Scientist: The target is a CENP-V/GFA domain-containing protein, and much of this site consists of loops that mix aromatic side chains with glycines and small polar residues. How does a binder cover the greasy rings while satisfying the polar groups between them? We start from a 70-residue minibinder.

Target sequence: MAIKGSCHCKATMFEVSEAPQTVTQCTCSFCSKRGSLWAYYTPSQFKLVTPLKNVSFYQWGSKTVKHGFCATCGCGTFTETPDWSTGEPDFDNPKISVNARLFDDFDLDKVEVVVIDGKNLW

Starting binder: NLRARMYRAARRLWRRALERRYGPDIDIPPAALAEINRFIRRMSERELKRLLYRLAREAGVSLRRLRWLQ

The two are predicted to dock like this:
């Protein structure tokens, strides 16, 4: 079942092929300040509907992750990461983390929140 | 307990090794942290000891710091 998402100003809109069963909240500084709730998808499950130029990207440190946000209204949209399924970053097989707060017509209150303590696990 | 200590050491050494290879202040997203944690929790004790020695080498940490694995 496809789910549509949009930023506040509608300049950034996207679709995912299925609803998330859980969303992830990370306690690290970046995630907590942004307030994102993450749902994870493969590139084939994710489609950016609006022009890519409407999205800005933030990177820091190693610059291994591209953190997208709407260039107009600032909503955190999606994040492109390498695939970490082997425990090491695979830059040839990126994955997409979507801010589930942006999903339209979706009751986020009915989805289990899984907390990852990124602040303290390291 | 020993296993809990091994998990904490593995996560700390893993991050240090990654920072040495990919740069300081590495951005490891929440999904990646979850995968790393799941990966080490599925290992046998022997596998985890072998991983710790490998990670220490990759992180540039003296193996004497792992004497407690005896």

Colleague: Each step mutates the best design so far and is compared with it. All structures and outcomes here are computed, not measured by experiment.

Scientist: In the binder's first helix, Arg11 lies against target Leu121 and Trp122 and hydrogen-bonds to the Leu121 backbone. Does proline in place of Arg11 improve binding?

Colleague: No, the prediction is a regression, and no reliable bound arrangement emerges. Proline lacks a backbone NH and probably disturbs the helix.

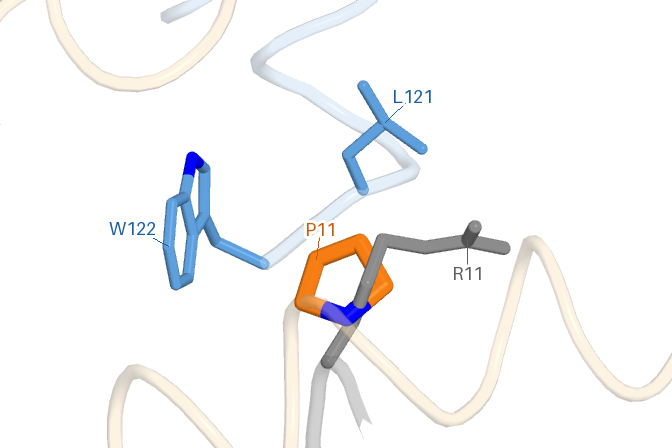
Proline (orange) in place of Arg11 (gray), with target Leu121 and Trp122 in blue. Each close-up shows one of several predicted models, with close polar atoms joined by dashes; the discussion ignores those that don't recur across predictions.

Scientist: Binder Arg12 hydrogen-bonds to the backbone of target Trp122. Does the variant with glutamate in place of Arg12 lose affinity?

Colleague: Yes, predicted affinity is lost, and the binder's placement becomes uncertain. Glutamate cannot donate that hydrogen bond, and its charge may repel the oxygens there.

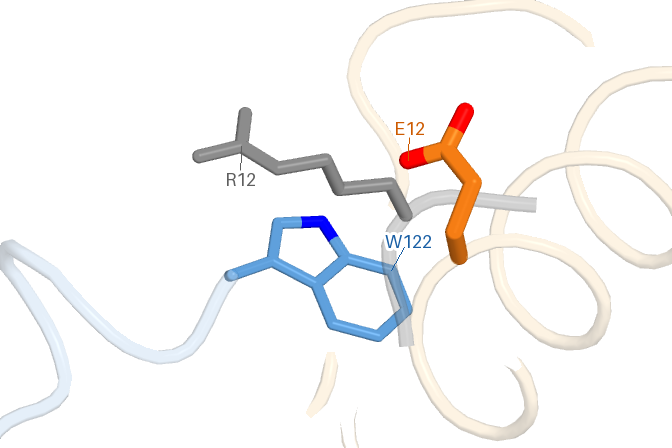
Glutamate in place of Arg12, with target Trp122.

Scientist: Leu33, in the binder's second helix, touches target Ile116, Leu121 and Trp122. Does serine in place of Leu33 compromise recognition?

Colleague: No, modelled recognition is about the same, and leucine stays. Serine touches only Trp122 of the three, but a new hydrogen bond to it may offset the lost packing.

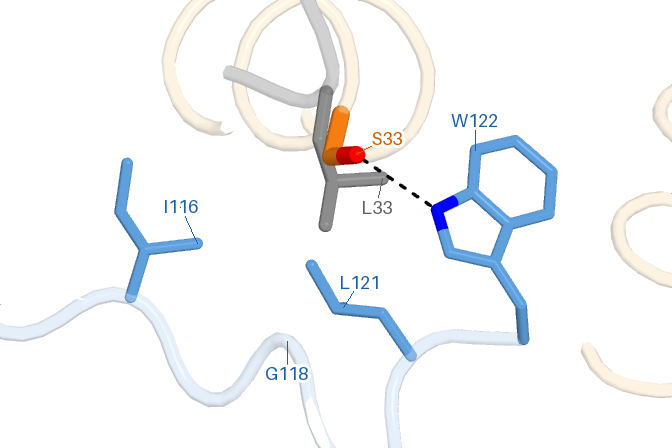
Serine in place of Leu33, with target Ile116, Leu121 and Trp122.

Scientist: What would you expect lysine in place of Leu33, at that same hydrophobic patch, to do to binding?

Colleague: Probably strengthen it, so lysine is carried forward. It keeps target Ile116 and Trp122, while binder Arg15 trades packing against Trp122 for a hydrogen bond to its backbone. Lysine's carbon chain may supply packing while its charged tip stays solvated.

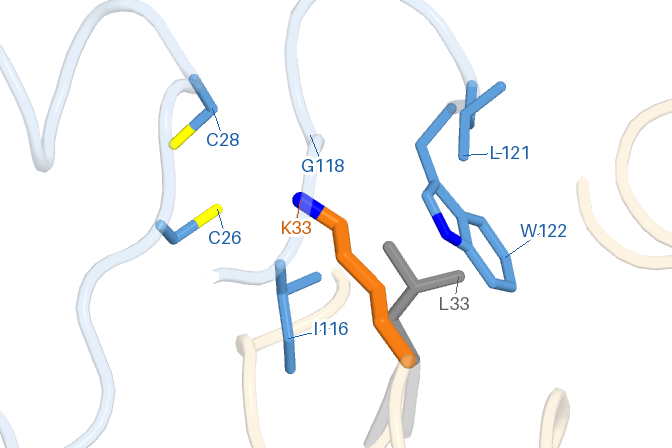
Lysine in place of Leu33, with target Cys26, Ile116 and Trp122.

Scientist: Tyr22, in the binder's first helix, rests on target Pro89 and Phe91. Is arginine in place of Tyr22 an improvement?

Colleague: No, a predicted regression. Arginine keeps Pro89 and its backbone bonds to target Ser62, but Phe91 is lost, suggesting that a ring suits this spot.

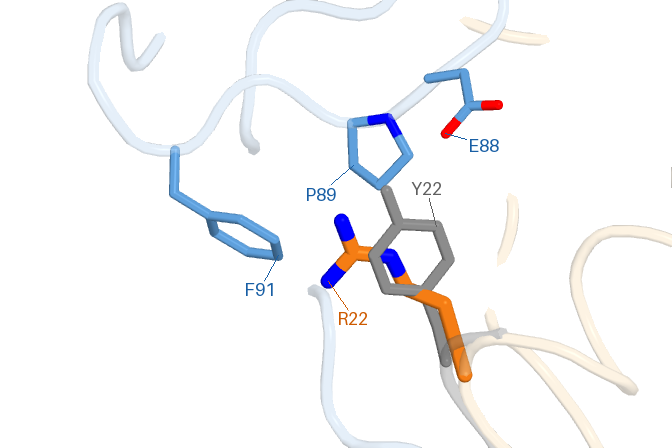
Arginine in place of Tyr22, with target Glu88, Pro89 and Phe91.

Scientist: Does uncharged glutamine in place of Tyr22 cost affinity?

Colleague: Yes, computed affinity falls. Glutamine only grazes target Pro89 and Phe91. Neither polar replacement seems to match tyrosine's flat face against those two rings.

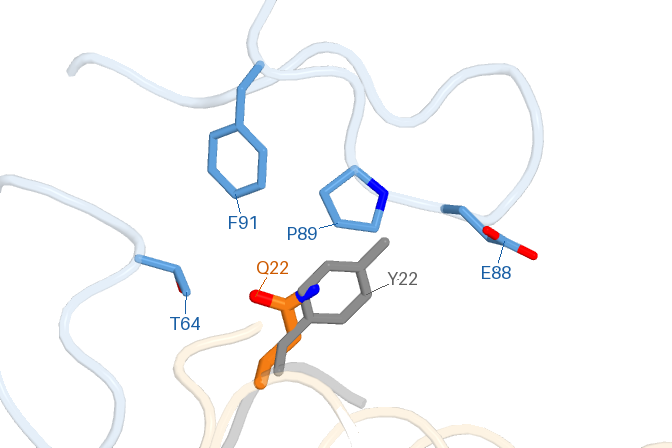
Glutamine in place of Tyr22, with target Thr64, Pro89 and Phe91.

Scientist: Tyr7, in the binder's first helix, has no lasting target contact. Does aspartate in place of Tyr7 compromise recognition?

Colleague: No, predicted recognition improves, and aspartate is kept. It makes no lasting contact either, though binder Leu18 now meets target Glu88, and the backbone of binder Asp27 bonds to target Thr64. The contacts don't explain how this comes about.

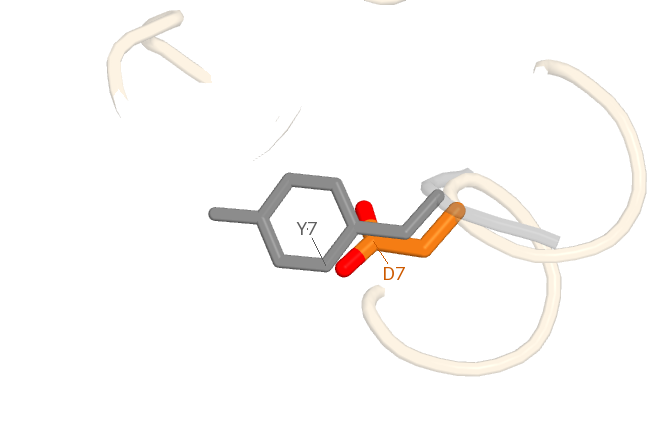
Aspartate in place of Tyr7, with no target residue near enough to draw.

Scientist: Binder Arg11 holds target Leu121 and Trp122, while Ala32, in the second helix, touches target Trp84. What should valine in place of Arg11 plus tryptophan in place of Ala32 do to binding?

Colleague: They are expected to weaken it. Valine keeps both neighbours but loses the hydrogen bond to Leu121, and tryptophan touches target Trp84 and Ser85. Valine's poor fit to helices or tryptophan's bulk could be responsible; the pair doesn't separate them.

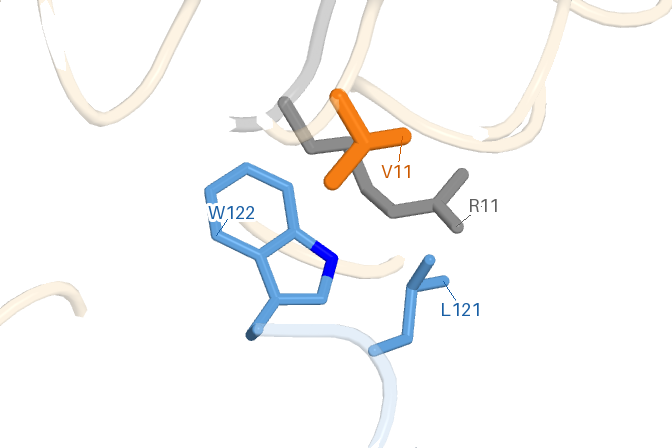
Valine in place of Arg11, with target Leu121 and Trp122.

Scientist: Asp25, in the binder's loop, sits against target Gly61. Does asparagine in place of Asp25 improve binding?

Colleague: No, predicted binding is neither better nor worse, so aspartate stays. Asparagine merely brushes target Trp60, Gly61 and Ser62; the negative charge appears to matter little.

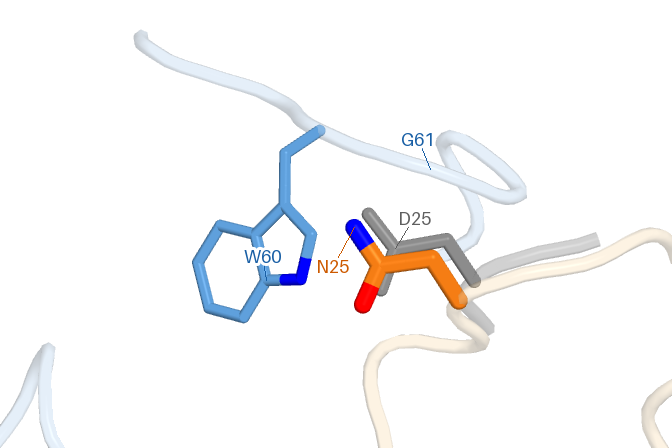
Asparagine in place of Asp25, with target Trp60 and Gly61.

Scientist: In the best design so far, Lys33 leans on target Trp122. Does the variant with histidine in place of Lys33 lose affinity?

Colleague: Yes, the predicted loss is large. Histidine touches target Leu121 and Trp122 and hydrogen-bonds to the latter, but binder Leu18 and Ile28 lose target Glu88 and Trp84, respectively. The rigid ring may fit locally only by shifting the rest of the binder.

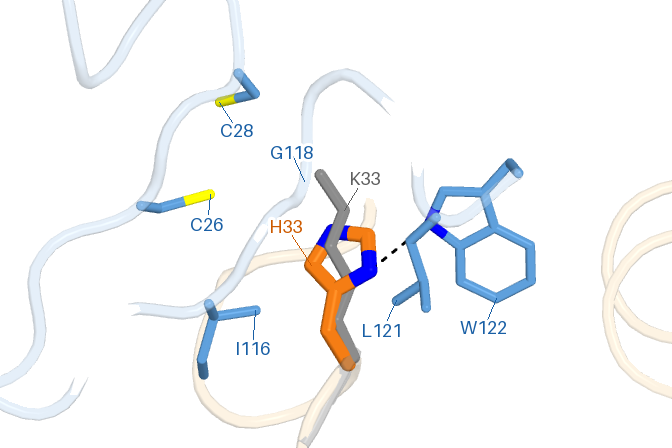
Histidine in place of Lys33, with target Ile116, Leu121 and Trp122.

Scientist: Ala34, in the binder's second helix, scarcely reaches target Ile116. Does glutamate in place of Ala34 compromise recognition?

Colleague: No, modelled recognition improves, and glutamate is carried forward. It lies against Thr24, Tyr40 and Ile116 on the target's strands and hydrogen-bonds to the first two. The longer side chain probably brings its carboxylate to hydroxyls that alanine leaves unused.

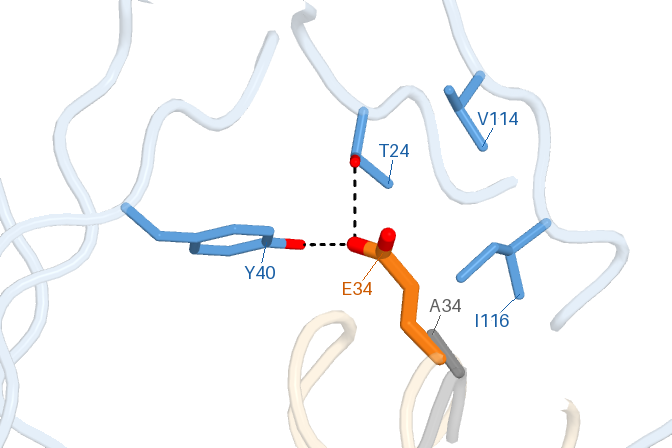
Glutamate in place of Ala34, with target Thr24, Tyr40 and Ile116.

Scientist: Binder loop residue Asp27 touches target Trp60 and Val65, and hydrogen-bonds to His67 and, through its own backbone, Thr64. What do you expect from glutamine in place of Asp27?

Colleague: I expect weaker binding. The packing remains and the backbone bonds to target Ser62 instead, but the His67 bond disappears. A short carboxylate probably suits that histidine better than a longer amide.

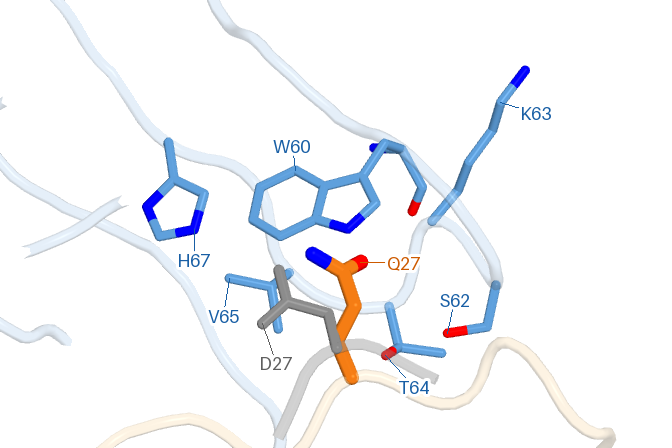
Glutamine in place of Asp27, with target Trp60, Ser62, Val65 and His67.

Scientist: Binder loop residue Pro29 touches target Val65, Thr81 and Trp84, and binder Glu34 bonds to target Thr24 and Tyr40. Does isoleucine in place of both Pro29 and Glu34 improve binding?

Colleague: No, the prediction is a regression. Ile29 keeps proline's partners, while Ile34 touches target Thr24 and Ile116 without hydrogen bonds. Losing those bonds is a plausible cause, but so is a looser loop.

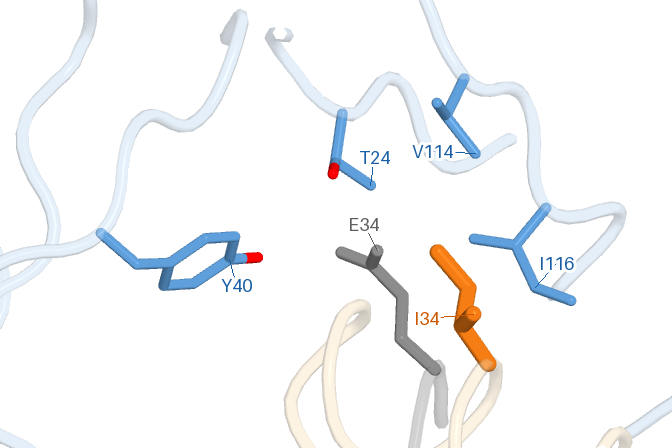
Isoleucine in place of Glu34, with target Thr24, Tyr40 and Ile116.

Scientist: Phe39, in the binder's second helix, covers target Ser85 and Thr86. Is affinity lost with serine in place of Phe39?

Colleague: Yes, computed affinity drops. Serine has no persistent contact with the target and is probably too short to reach that loop.

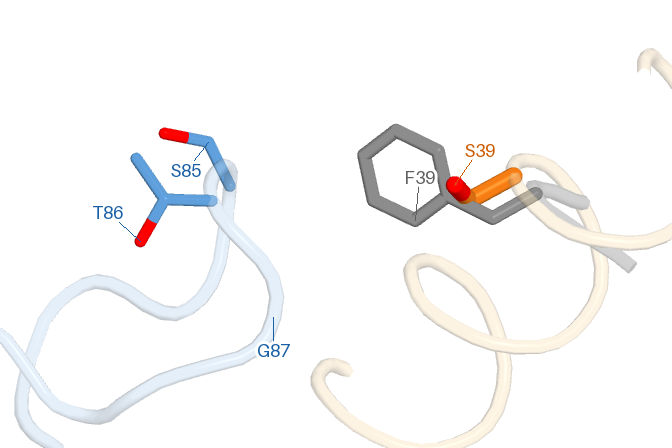
Serine in place of Phe39, with target Ser85, Thr86 and Gly87.

Scientist: Binder Ala31 touches target Tyr40 and bonds to it through its backbone, and binder Ala32 meets target Trp84. Does valine in place of Ala31 plus tryptophan in place of Ala32 compromise recognition?

Colleague: Yes, severely, in the prediction. Valine keeps Tyr40 and tryptophan spreads from target Pro82 to Ser85, but binder Trp14 loses its bond to target Gly87, and binder Glu35 leaves target Trp84 and Ser85. The added bulk may displace that loop, though neither mutation is tested alone.

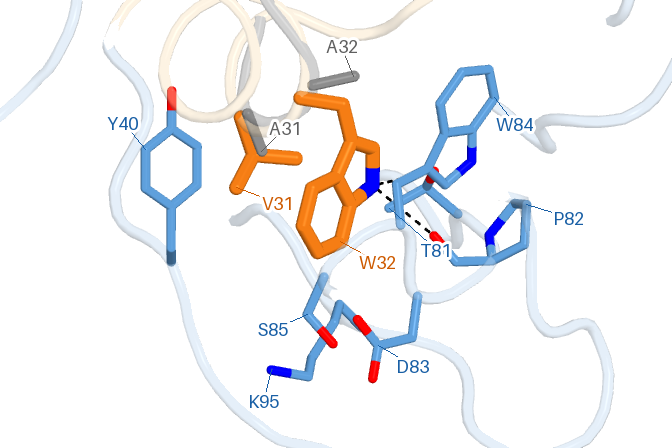
Valine in place of Ala31 and tryptophan in place of Ala32, with target Tyr40, Pro82, Trp84 and Ser85.

Scientist: Binder Asp25 touches target Gly61, and Pro30, opening the second helix, nestles against target Cys26, Cys31 and Trp38. What would lysine in place of both Asp25 and Pro30 do?

Colleague: It is expected to weaken binding greatly, with no dependable bound structure. Proline's compact ring may be hard to replace with a long charged chain, but the charge reversal at position 25 could also contribute.

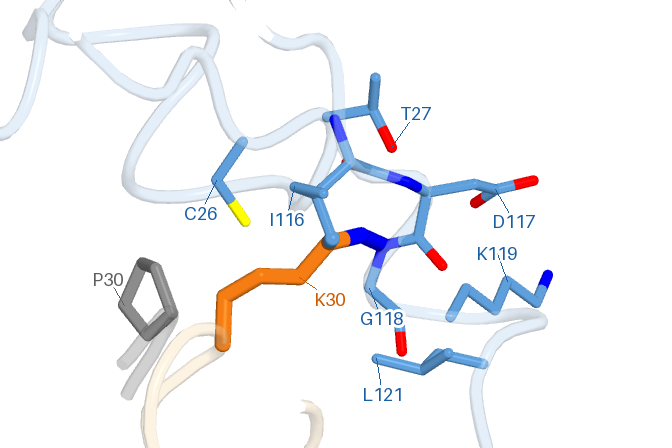
Lysine in place of Pro30, with target Cys26, Ile116 and Leu121.

Scientist: Binder Glu35 touches target Trp84 and Ser85, and binder Phe39 touches target Ser85 and Thr86. Is alanine in place of Glu35 plus isoleucine in place of Phe39 an improvement?

Colleague: Yes, a predicted improvement, and both are kept. Alanine retains Ser85, isoleucine retains Thr86, and binder Ile36 gains target Gly87. Smaller nonpolar side chains may let the helix settle against the loop, though the credit belongs to the pair.

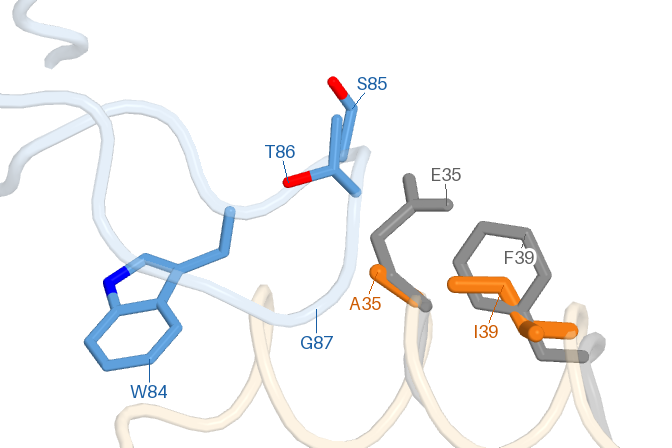
Alanine in place of Glu35 and isoleucine in place of Phe39, with target Trp84 through Gly87.

Scientist: Binder Arg11 now touches target Trp122 and still bonds to the Leu121 backbone. Does the variant with lysine in place of Arg11 lose affinity?

Colleague: No, predicted affinity is preserved, but without a gain arginine stays. Lysine keeps Trp122 without the hydrogen bond, and binder Arg8 picks up Leu121, so that bond seems dispensable.

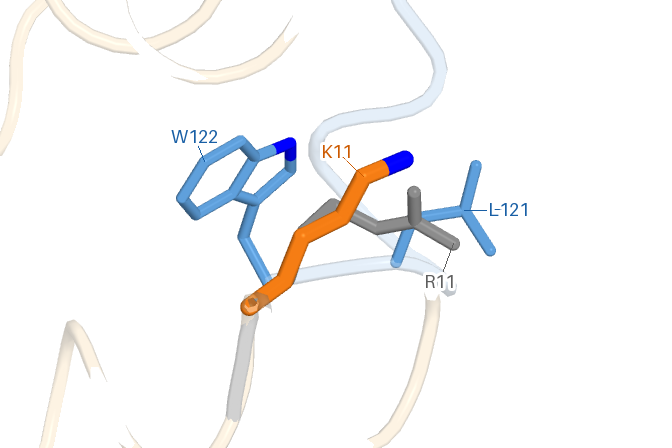
Lysine in place of Arg11, with target Leu121 and Trp122.

Scientist: Which design is best overall?

Colleague: The one with aspartate in place of Tyr7, lysine in place of Leu33, glutamate in place of Ala34, alanine in place of Glu35 and isoleucine in place of Phe39. It is predicted to bind far better than the start, with a confidently modelled interface.

Final binder: NLRARMDRAARRLWRRALERRYGPDIDIPPAAKEAINRIIRRMSERELKRLLYRLAREAGVSLRRLRWLQ

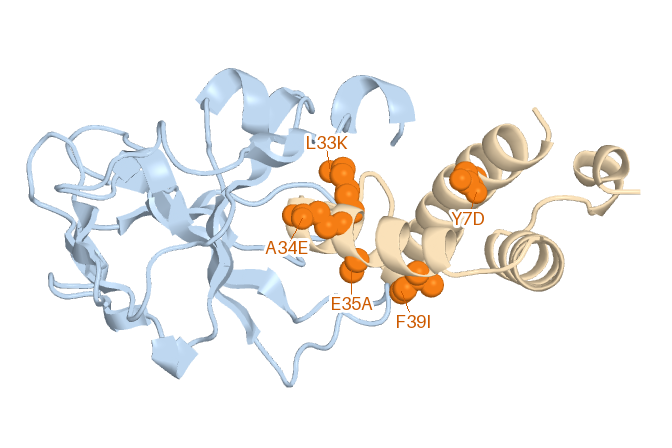
The final complex, with the target pale blue, the binder pale orange and side chains that differ from the start as orange spheres.

Scientist: What does this target want from a binder?

Colleague: In the binder's first helix and loop, the predictions favor arginine or lysine at 11 and arginine at 12 beside target Trp122, an aromatic ring at 22 against target Pro89 and Phe91, and aspartate at 27 for target His67. In the second helix, they favor flexible lysine at 33, glutamate at 34 for target Thr24 and Tyr40, and alanine at 35 paired with isoleucine at 39 along target Ser85 and Thr86.

They argue against proline at 11, an acid at 12, flexible polar residues at 22, glutamine at 27, histidine at 33 and serine at 39. On the evidence of paired mutations only, they also favor keeping the binder's prolines and alanines at 29 through 32 and avoiding extra bulk there.